The target is the transcriptional regulator MraZ from Bacillota.

Target sequence: MLITSFSHGIDAKGRIFIPAKWREELGETVFITQGILGHNNESCLFGMSQASWQAFAGRFSNLPITDTMAQSFRRMLFSTAAECELDKQGRILVPNSLREYAGLQKDAMLVGVDTHFEIWAPEIWSLHKQSMEAEYNKAIERLAQLGI

Starting minibinder: SLFFFYLLLAKNFDAEESFLVRSLFSFARRELEKKKKEATSPEEKKKYQEKIEEADVLEALALKELEKKRKEKENQ

Structure prediction before any mutation:
Amino acid sequence: MLITSFSHGIDAKGRIFIPAKWREELGETVFITQGILGHNNESCLFGMSQASWQAFAGRFSNLPITDTMAQSFRRMLFSTAAECELDKQGRILVPNSLREYAGLQKDAMLVGVDTHFEIWAPEIWSLHKQSMEAEYNKAIERLAQLGI
Amino acid sequence: SLFFFYLLLAKNFDAEESFLVRSLFSFARRELEKKKKEATSPEEKKKYQEKIEEADVLEALALKELEKKRKEKENQ
């Protein structure tokens, strides 16, 4: 189970440390792809083990061919995916195209979310957290109005 | 249509995969926002805005169903 969050620097080549606490679960290879979350559609990267990637990919095997939104989402995730091996120091090289997509420069915030992790530019992560707090408060107010 | 997203979720996603639901609907909203920005008439912009609001409702419904499935597993 991937939990907690870590801040790591990004070196000149684009390498990022994988938190030591996650390495046994993730193994020697992680898959990194484009991610998008939140009501402001903030860009991040999704990362997962090879086993989790295979299970994740299987979720799309039954997508109806006529659902263009679902096919476009699948295309985004799979066509941008990178297979990244951990080096002996526990780092992965994140391709430049994925770093540009997520706005990664000097630092990264790595966030564990059970079966996957996320990589965020720190400033985008701060905005995403503020948005989640606002949406949570709005949802709580909505539920109170409905008598739940 | 967004109803196909709901059918996809009911068939394919486990209770522990709420991030996929969130990401799928975030992607859908981003694509609809692009179409709304590109639209040339107020009627078309309103159409896309209504679809964005529908996506919000369907996402909330899907997440509620996944949480219900998770709680049912815990009680077994």

Every structure and binding outcome here is a computed prediction, with no experimental measurement behind it.

## Mutant 1

Binder N12 grazes target R59 and N62, and binder E33 grazes target N41. What is the verdict on N12D with E33L?

Prediction: Neutral; computed binding is about level. Both new residues remain at the fringe of the interface, which probably explains why their charge matters little. The starting design remains the reference, the best design so far, on which each mutant is built.

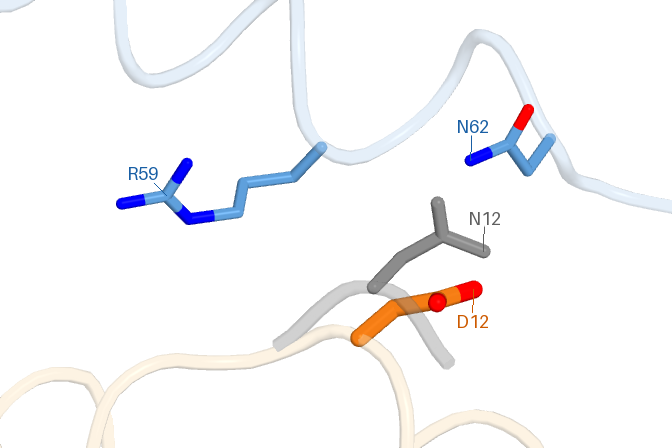
N12D beside target R59 and N62, with the old side chain gray, the new one orange and target residues blue. Each close-up shows one of several predicted models, with close polar atoms joined by dashes; the description keeps to bonds found in a majority of the models.

## Mutant 2

Binder E17, in a loop, forms a salt bridge with target R59, and L24, in the binder's second helix, rests on target F73. Can I make E17F and L24F without losing binding?

Prediction: Yes, binding is expected to improve greatly. F17 gives up the salt bridge but lies against target F56 and R59, while F24 spans target M69, A70 and F73. The rings plausibly bury more nonpolar surface, though their contributions cannot be separated. This mutant becomes the reference.

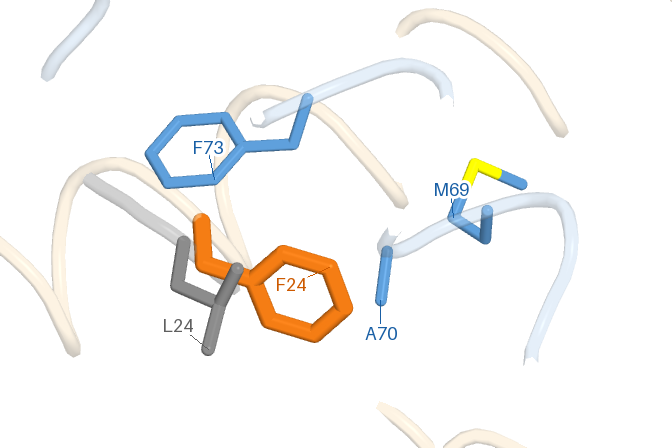
L24F with target M69, A70 and F73.

## Mutant 3

Binder L2 touches target M69, and binder F27 sits among target M69, S72, F73 and M76. Do L2I and F27L sacrifice binding strength?

Prediction: Yes, much of the modelled strength is lost. I2 leaves target M69 and only brushes D67. L27 keeps the same neighbours, but a smaller side chain may fill the space between them less well. The reference stands.

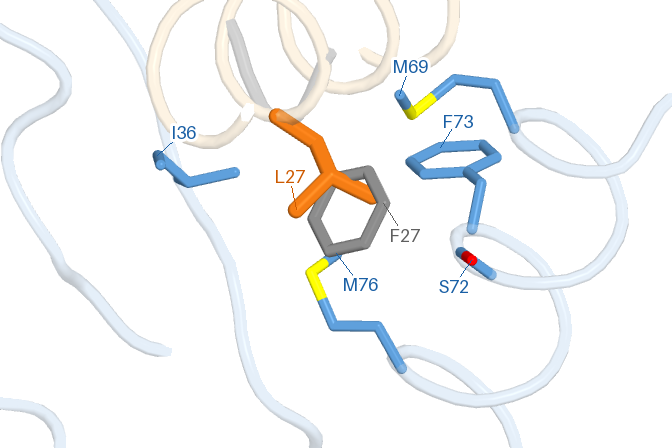
F27L with target M69, S72, F73 and M76.

## Mutant 4

Binder S23 hydrogen-bonds to the backbone of target I36 and touches F46 and F73; binder L32 meets target M69. How would you judge S23L with L32M?

Prediction: Unfavourable; predicted binding goes down. L23 contacts target G35, I36, F46 and F73 but loses the hydrogen bond, and M32 hardly reaches target M69. Extra nonpolar contact may not repay leaving a backbone group without its partner. Neither substitution is kept.

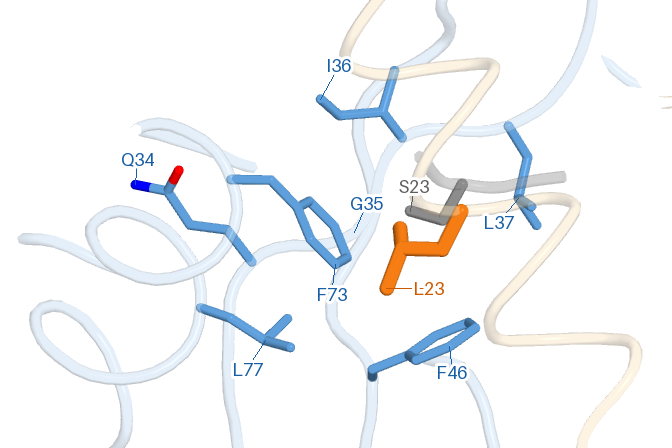
S23L with target G35, I36, F46 and F73.

## Mutant 5

Binder L8 leans on target P64, and binder A28 on target M69. Can I order L8M with A28I without worrying about binding?

Prediction: No, binding is expected to drop. Both positions keep their partners, but binder L2 and F24 lose target M69, and binder S1 loses its backbone hydrogen bond to target D67. The branched isoleucine may disturb the fit around that methionine. The reference is unchanged.

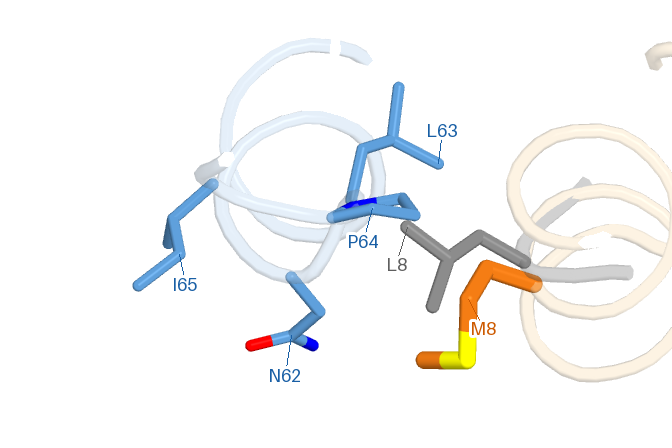
L8M with target L63, P64 and I65.

## Mutant 6

Binder F17 covers target F56 and R59, while binder S26 touches target I36 and L37 and hydrogen-bonds to the G38 backbone. Do F17E and S26N cost binding strength?

Prediction: Yes, the computed cost is large. E17 regains the salt bridge to target R59 but loses F56, and N26 retains only target I36. The charge pair seems a poor exchange for the ring, although position 26 may share the blame. Both are discarded.

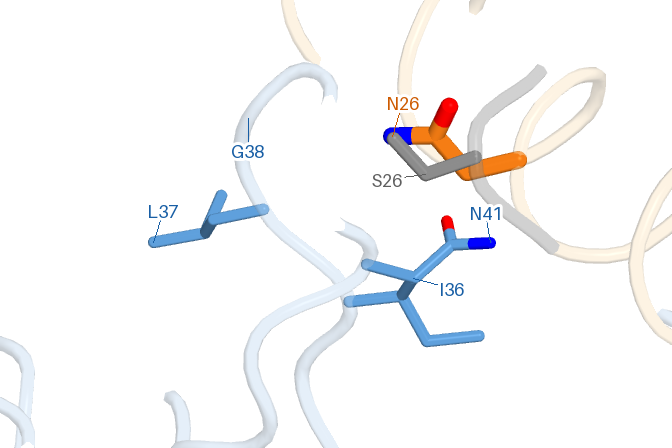
S26N with target I36, L37 and G38.

## Mutant 7

Binder L8 contacts target P64, and binder R30 lies along target I36 and N41. What verdict would you give L8D with R30W?

Prediction: Unfavourable; modelled binding declines. The new residues keep the same partners, while binder F5 loses target I65. A charged aspartate may suit the proline ring less than leucine does, but the contacts do not settle the cause. The reference stays.

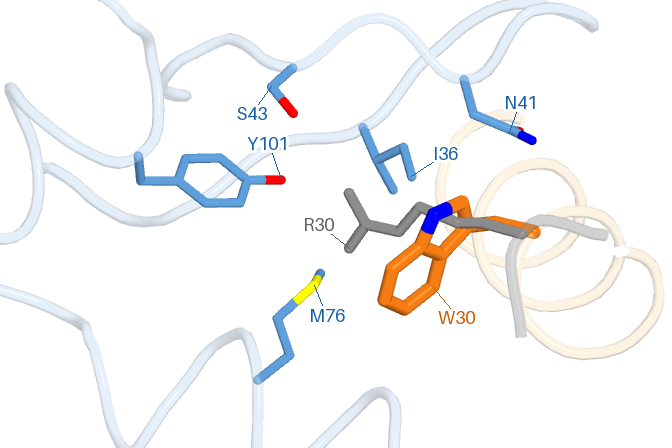
R30W with target I36 and N41.

## Mutant 8

Binder F4 has no lasting contact with the target, and binder L8 rests on target P64. Can I introduce F4S and L8F without giving up binding?

Prediction: Yes, binding is expected to hold steady. S4 skims target D67, and F8 reaches target F60, N62 and L63. Binder S1, L2 and F5 each lose a contact, perhaps offsetting the gains. The reference is retained.

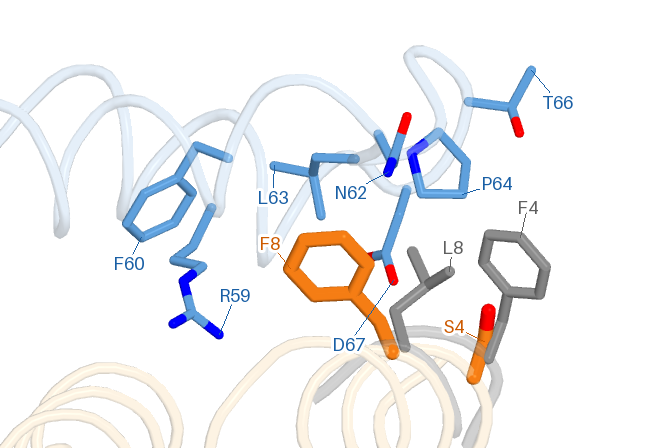
L8F and F4S with target F60, N62, L63 and D67.

## Mutant 9

In the binder's first helix, F5 lies against target I65 and A70, and L8 against target P64. Do F5S and L8Y sacrifice binding strength?

Prediction: No, predicted strength improves. S5 hydrogen-bonds to target D67. Y8 nestles against target N62, L63 and P64 and hydrogen-bonds to the backbone of R59, N62 and L63. Tyrosine probably suits this end of a target helix because it offers both a ring and a hydroxyl for exposed backbone groups. Both substitutions enter the reference.

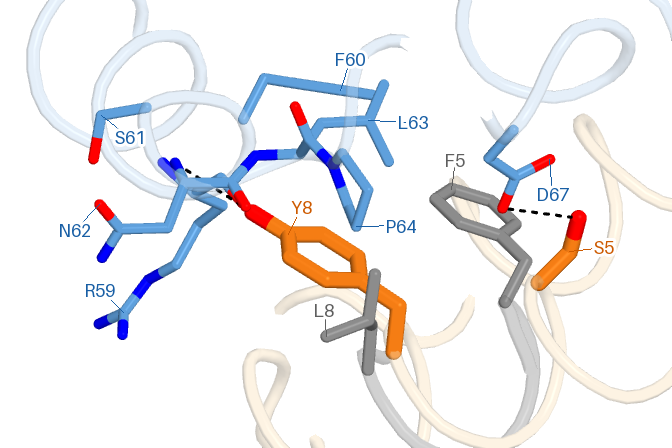
L8Y and F5S with target R59, N62, L63, P64 and D67.

## Mutant 10

Binder F13, in the loop, rests on target R59 and F60, and binder E31 touches target M69. What is the verdict on F13L with E31Y?

Prediction: Very unfavourable; computed binding falls sharply. L13 keeps target R59 but loses F60. Y31 still meets target M69, whereas binder L2 and L32 no longer do. Either the missing aromatic contact or crowding near the methionine could be responsible. Neither change is kept.

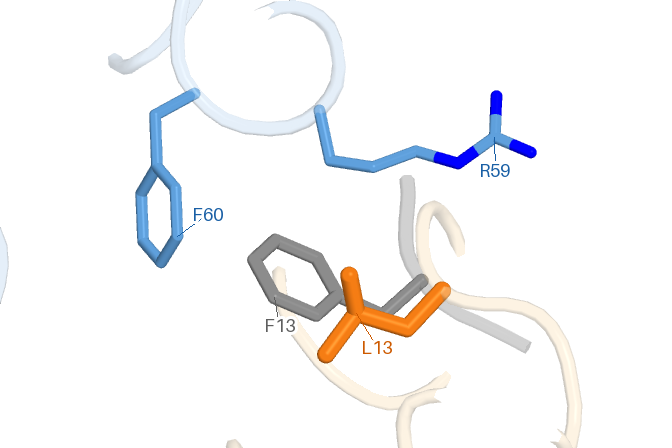
F13L with target R59 and F60.

## Mutant 11

Binder Y8 hydrogen-bonds to the target backbone at R59, N62 and L63, and binder F27 contacts target M69, S72, F73 and M76. Can I order Y8L with F27Y without losing binding?

Prediction: No, modelled binding drops. L8 touches only target P64, while Y27 keeps its neighbours and adds a hydrogen bond to target S72. That bond may be too little to replace those lost at position 8. The reference stands.

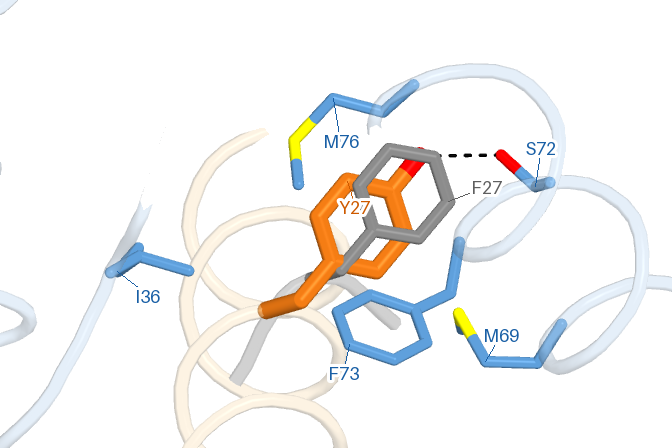
F27Y with target M69, S72, F73 and M76.

## Mutant 12

Binder S5 hydrogen-bonds to target D67, and binder F27 sits on the target helix bearing M69 and M76. Do S5R and F27W give up binding strength?

Prediction: Yes, the predicted loss is large. R5 forms a salt bridge with target D67 and touches M69, and W27 finds no new partner. Binder L2, Y8 and F13 each lose an interaction, suggesting that the bulkier pair unsettles the wider fit. Both are dropped.

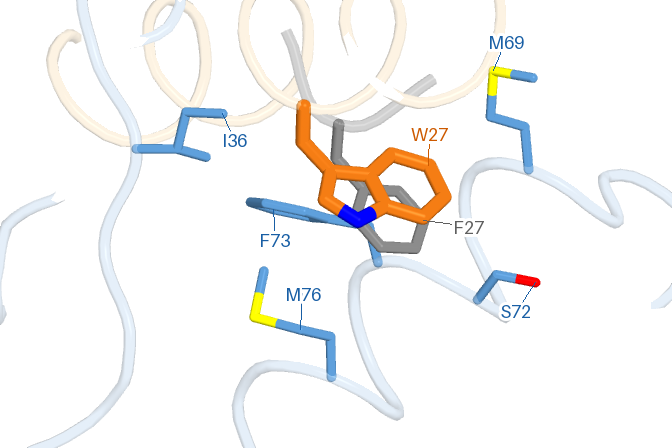
F27W with target M69, S72, F73 and M76.

## Mutant 13

Binder Y8 hydrogen-bonds to the target backbone around N62, and binder F27 lies among target M69, S72, F73 and M76. How would you judge Y8F with F27W?

Prediction: Unfavourable; computed binding goes down. F8 touches target F60, N62, L63 and P64 but has no hydroxyl to bond with. W27 keeps its neighbours, while nearby binder S23, A28 and E31 lose contacts. Both the missing hydroxyl and the larger ring may hurt. The reference is unchanged.

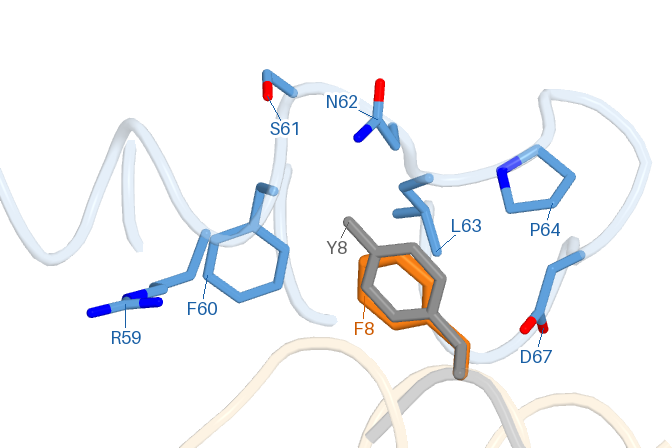
Y8F with target R59, F60, N62, L63 and P64.

## Mutant 14

Binder L9 makes no consistent target contact, and binder L20 touches target F56. Can I make L9F and I20 from L20, that is L20I, without worrying about binding?

Prediction: Yes, binding is expected to improve. F9 reaches target F60 and F73, and I20 contacts target F46, F56 and F73. Together they appear to fill out the fit against the target's cluster of phenylalanines. This mutant becomes the reference.

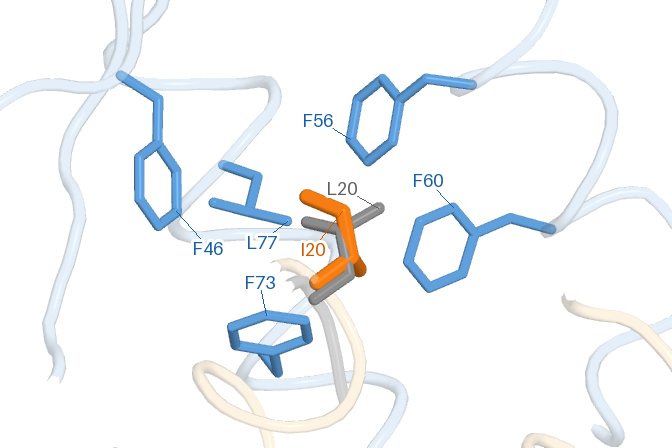
L20I with target F46, F56 and F73.

## Mutant 15

Binder L2 leans on target M69, and binder I20 sits among target F46, F56 and F73. Do L2F and I20W sacrifice binding strength?

Prediction: Yes, modelled strength falls steeply. F2 keeps target M69. W20 touches target F46, M48, F56 and L77 but leaves F73, and binder F9 loses target F60 and F73. The tryptophan is probably too large to share this surface with F9. Neither substitution is kept.

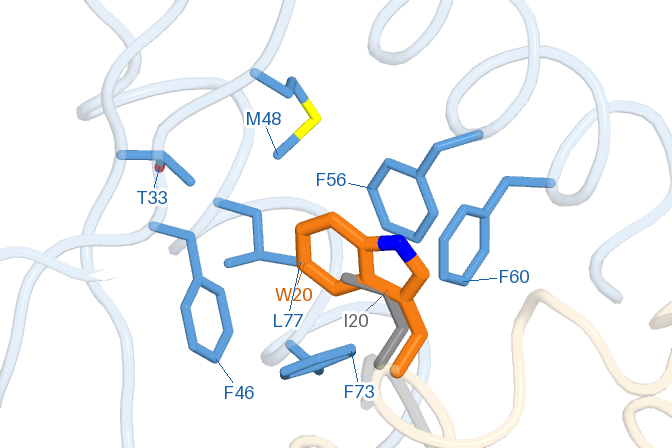
I20W with target F46, M48, F56, F73 and L77.

## Mutant 16

Binder F13 covers target R59 and F60, and binder E31 meets target M69. What verdict would you give F13E with E31Y?

Prediction: Very unfavourable; predicted binding is far weaker. E13 gains a salt bridge to target R59 but loses F60, and Y31 stays on target M69. As with F13L, losing the ring may matter, but both mutants carry E31Y, which could also explain the drop. The reference stays.

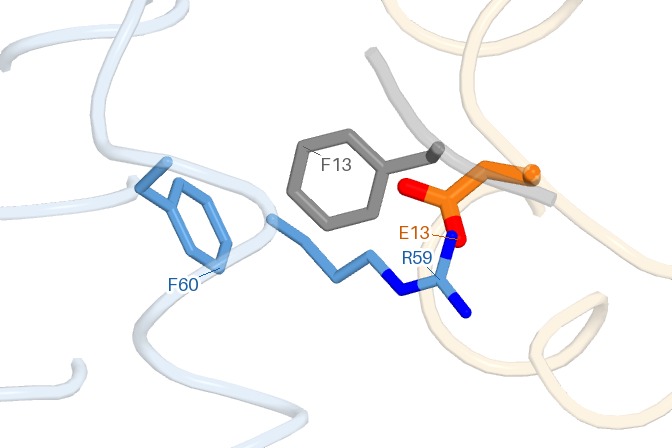
F13E with target R59 and F60.

## Mutant 17

Binder F24 spans target M69, A70 and F73, and binder F27 touches target M69, S72, F73 and M76. Can I order F24I with F27Y without losing binding?

Prediction: No, binding is expected to weaken. I24 retains only target F73, while Y27 again adds a hydrogen bond to target S72. Thinner coverage of this target helix is a plausible cause, as is the cost of burying a hydroxyl. Both are discarded.

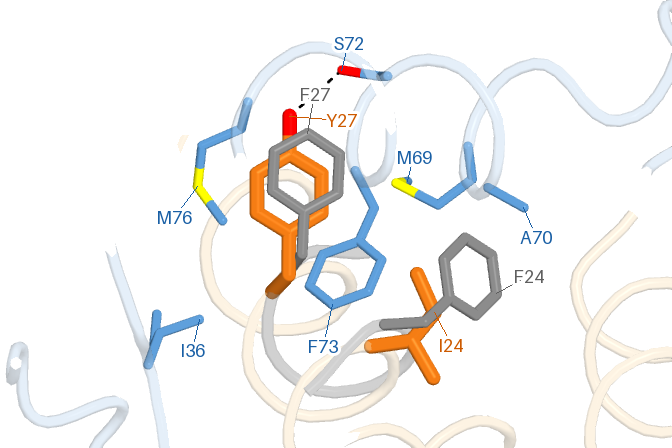
F27Y and F24I with target M69, A70, S72, F73 and M76.

## Mutant 18

Binder F4 just brushes target D67, and binder F13 rests on target R59 and F60. Do F4H and F13Q cost binding strength?

Prediction: Yes, computed strength declines. H4 remains marginal. Q13 touches target R59 and hydrogen-bonds to its backbone but loses F60, and binder I20 loses target F46 and F73. With E31Y absent here, the result supports a role for the ring at position 13. The reference stands.

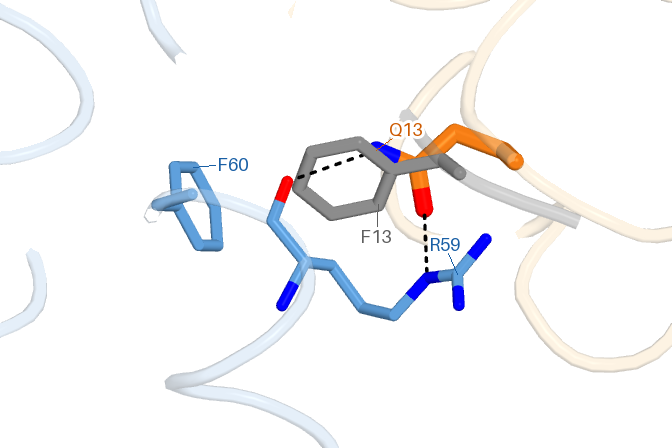
F13Q with target R59 and F60.

## Which design comes out best?

Mutant 14 does, and it is predicted to bind far better than the starting design, with a confidently modelled interface. It carries F5S, L8Y, L9F, E17F, L20I and L24F.

Final sequence: SLFFSYLYFAKNFDAEFSFIVRSFFSFARRELEKKKKEATSPEEKKKYQEKIEEADVLEALALKELEKKRKEKENQ

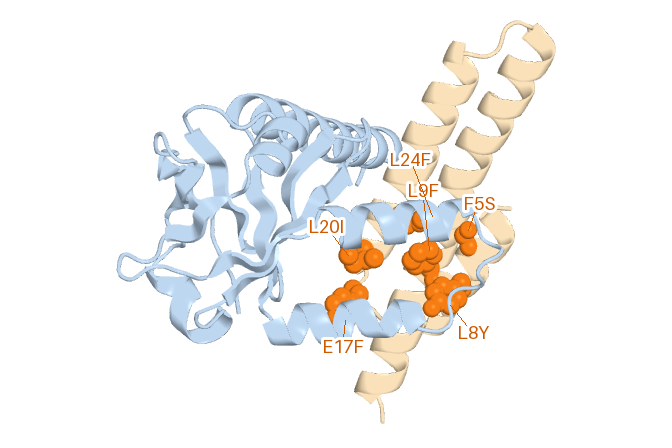
The final complex, with the target pale blue, the binder pale orange and side chains that differ from the start as orange spheres.

## What does MraZ want from a binder?

The predictions favour close nonpolar coverage of target F46, F56, F60, M69 and F73. Phenylalanines at binder positions 9, 13, 17, 19, 24 and 27 supply most of it, along with a compact isoleucine at 20. They also favour well-placed hydroxyls: binder Y8 for the target backbone at R59, N62 and L63, binder S5 for target D67, and binder S23 for the backbone of target I36. Binder S26 fits beside target I36 and L37, and binder D14 pairs with target R59.

The predictions disfavour trading the binder's rings at 13 or 17 for further salt bridges, placing tryptophan at 20 or 27, shrinking F24 or F27, enlarging the serines at 5, 23 or 26, and putting tyrosine at 27 or 31. Because the substitutions come in pairs, and binder D14 and F19 are never varied, each preference for a single position remains an inference.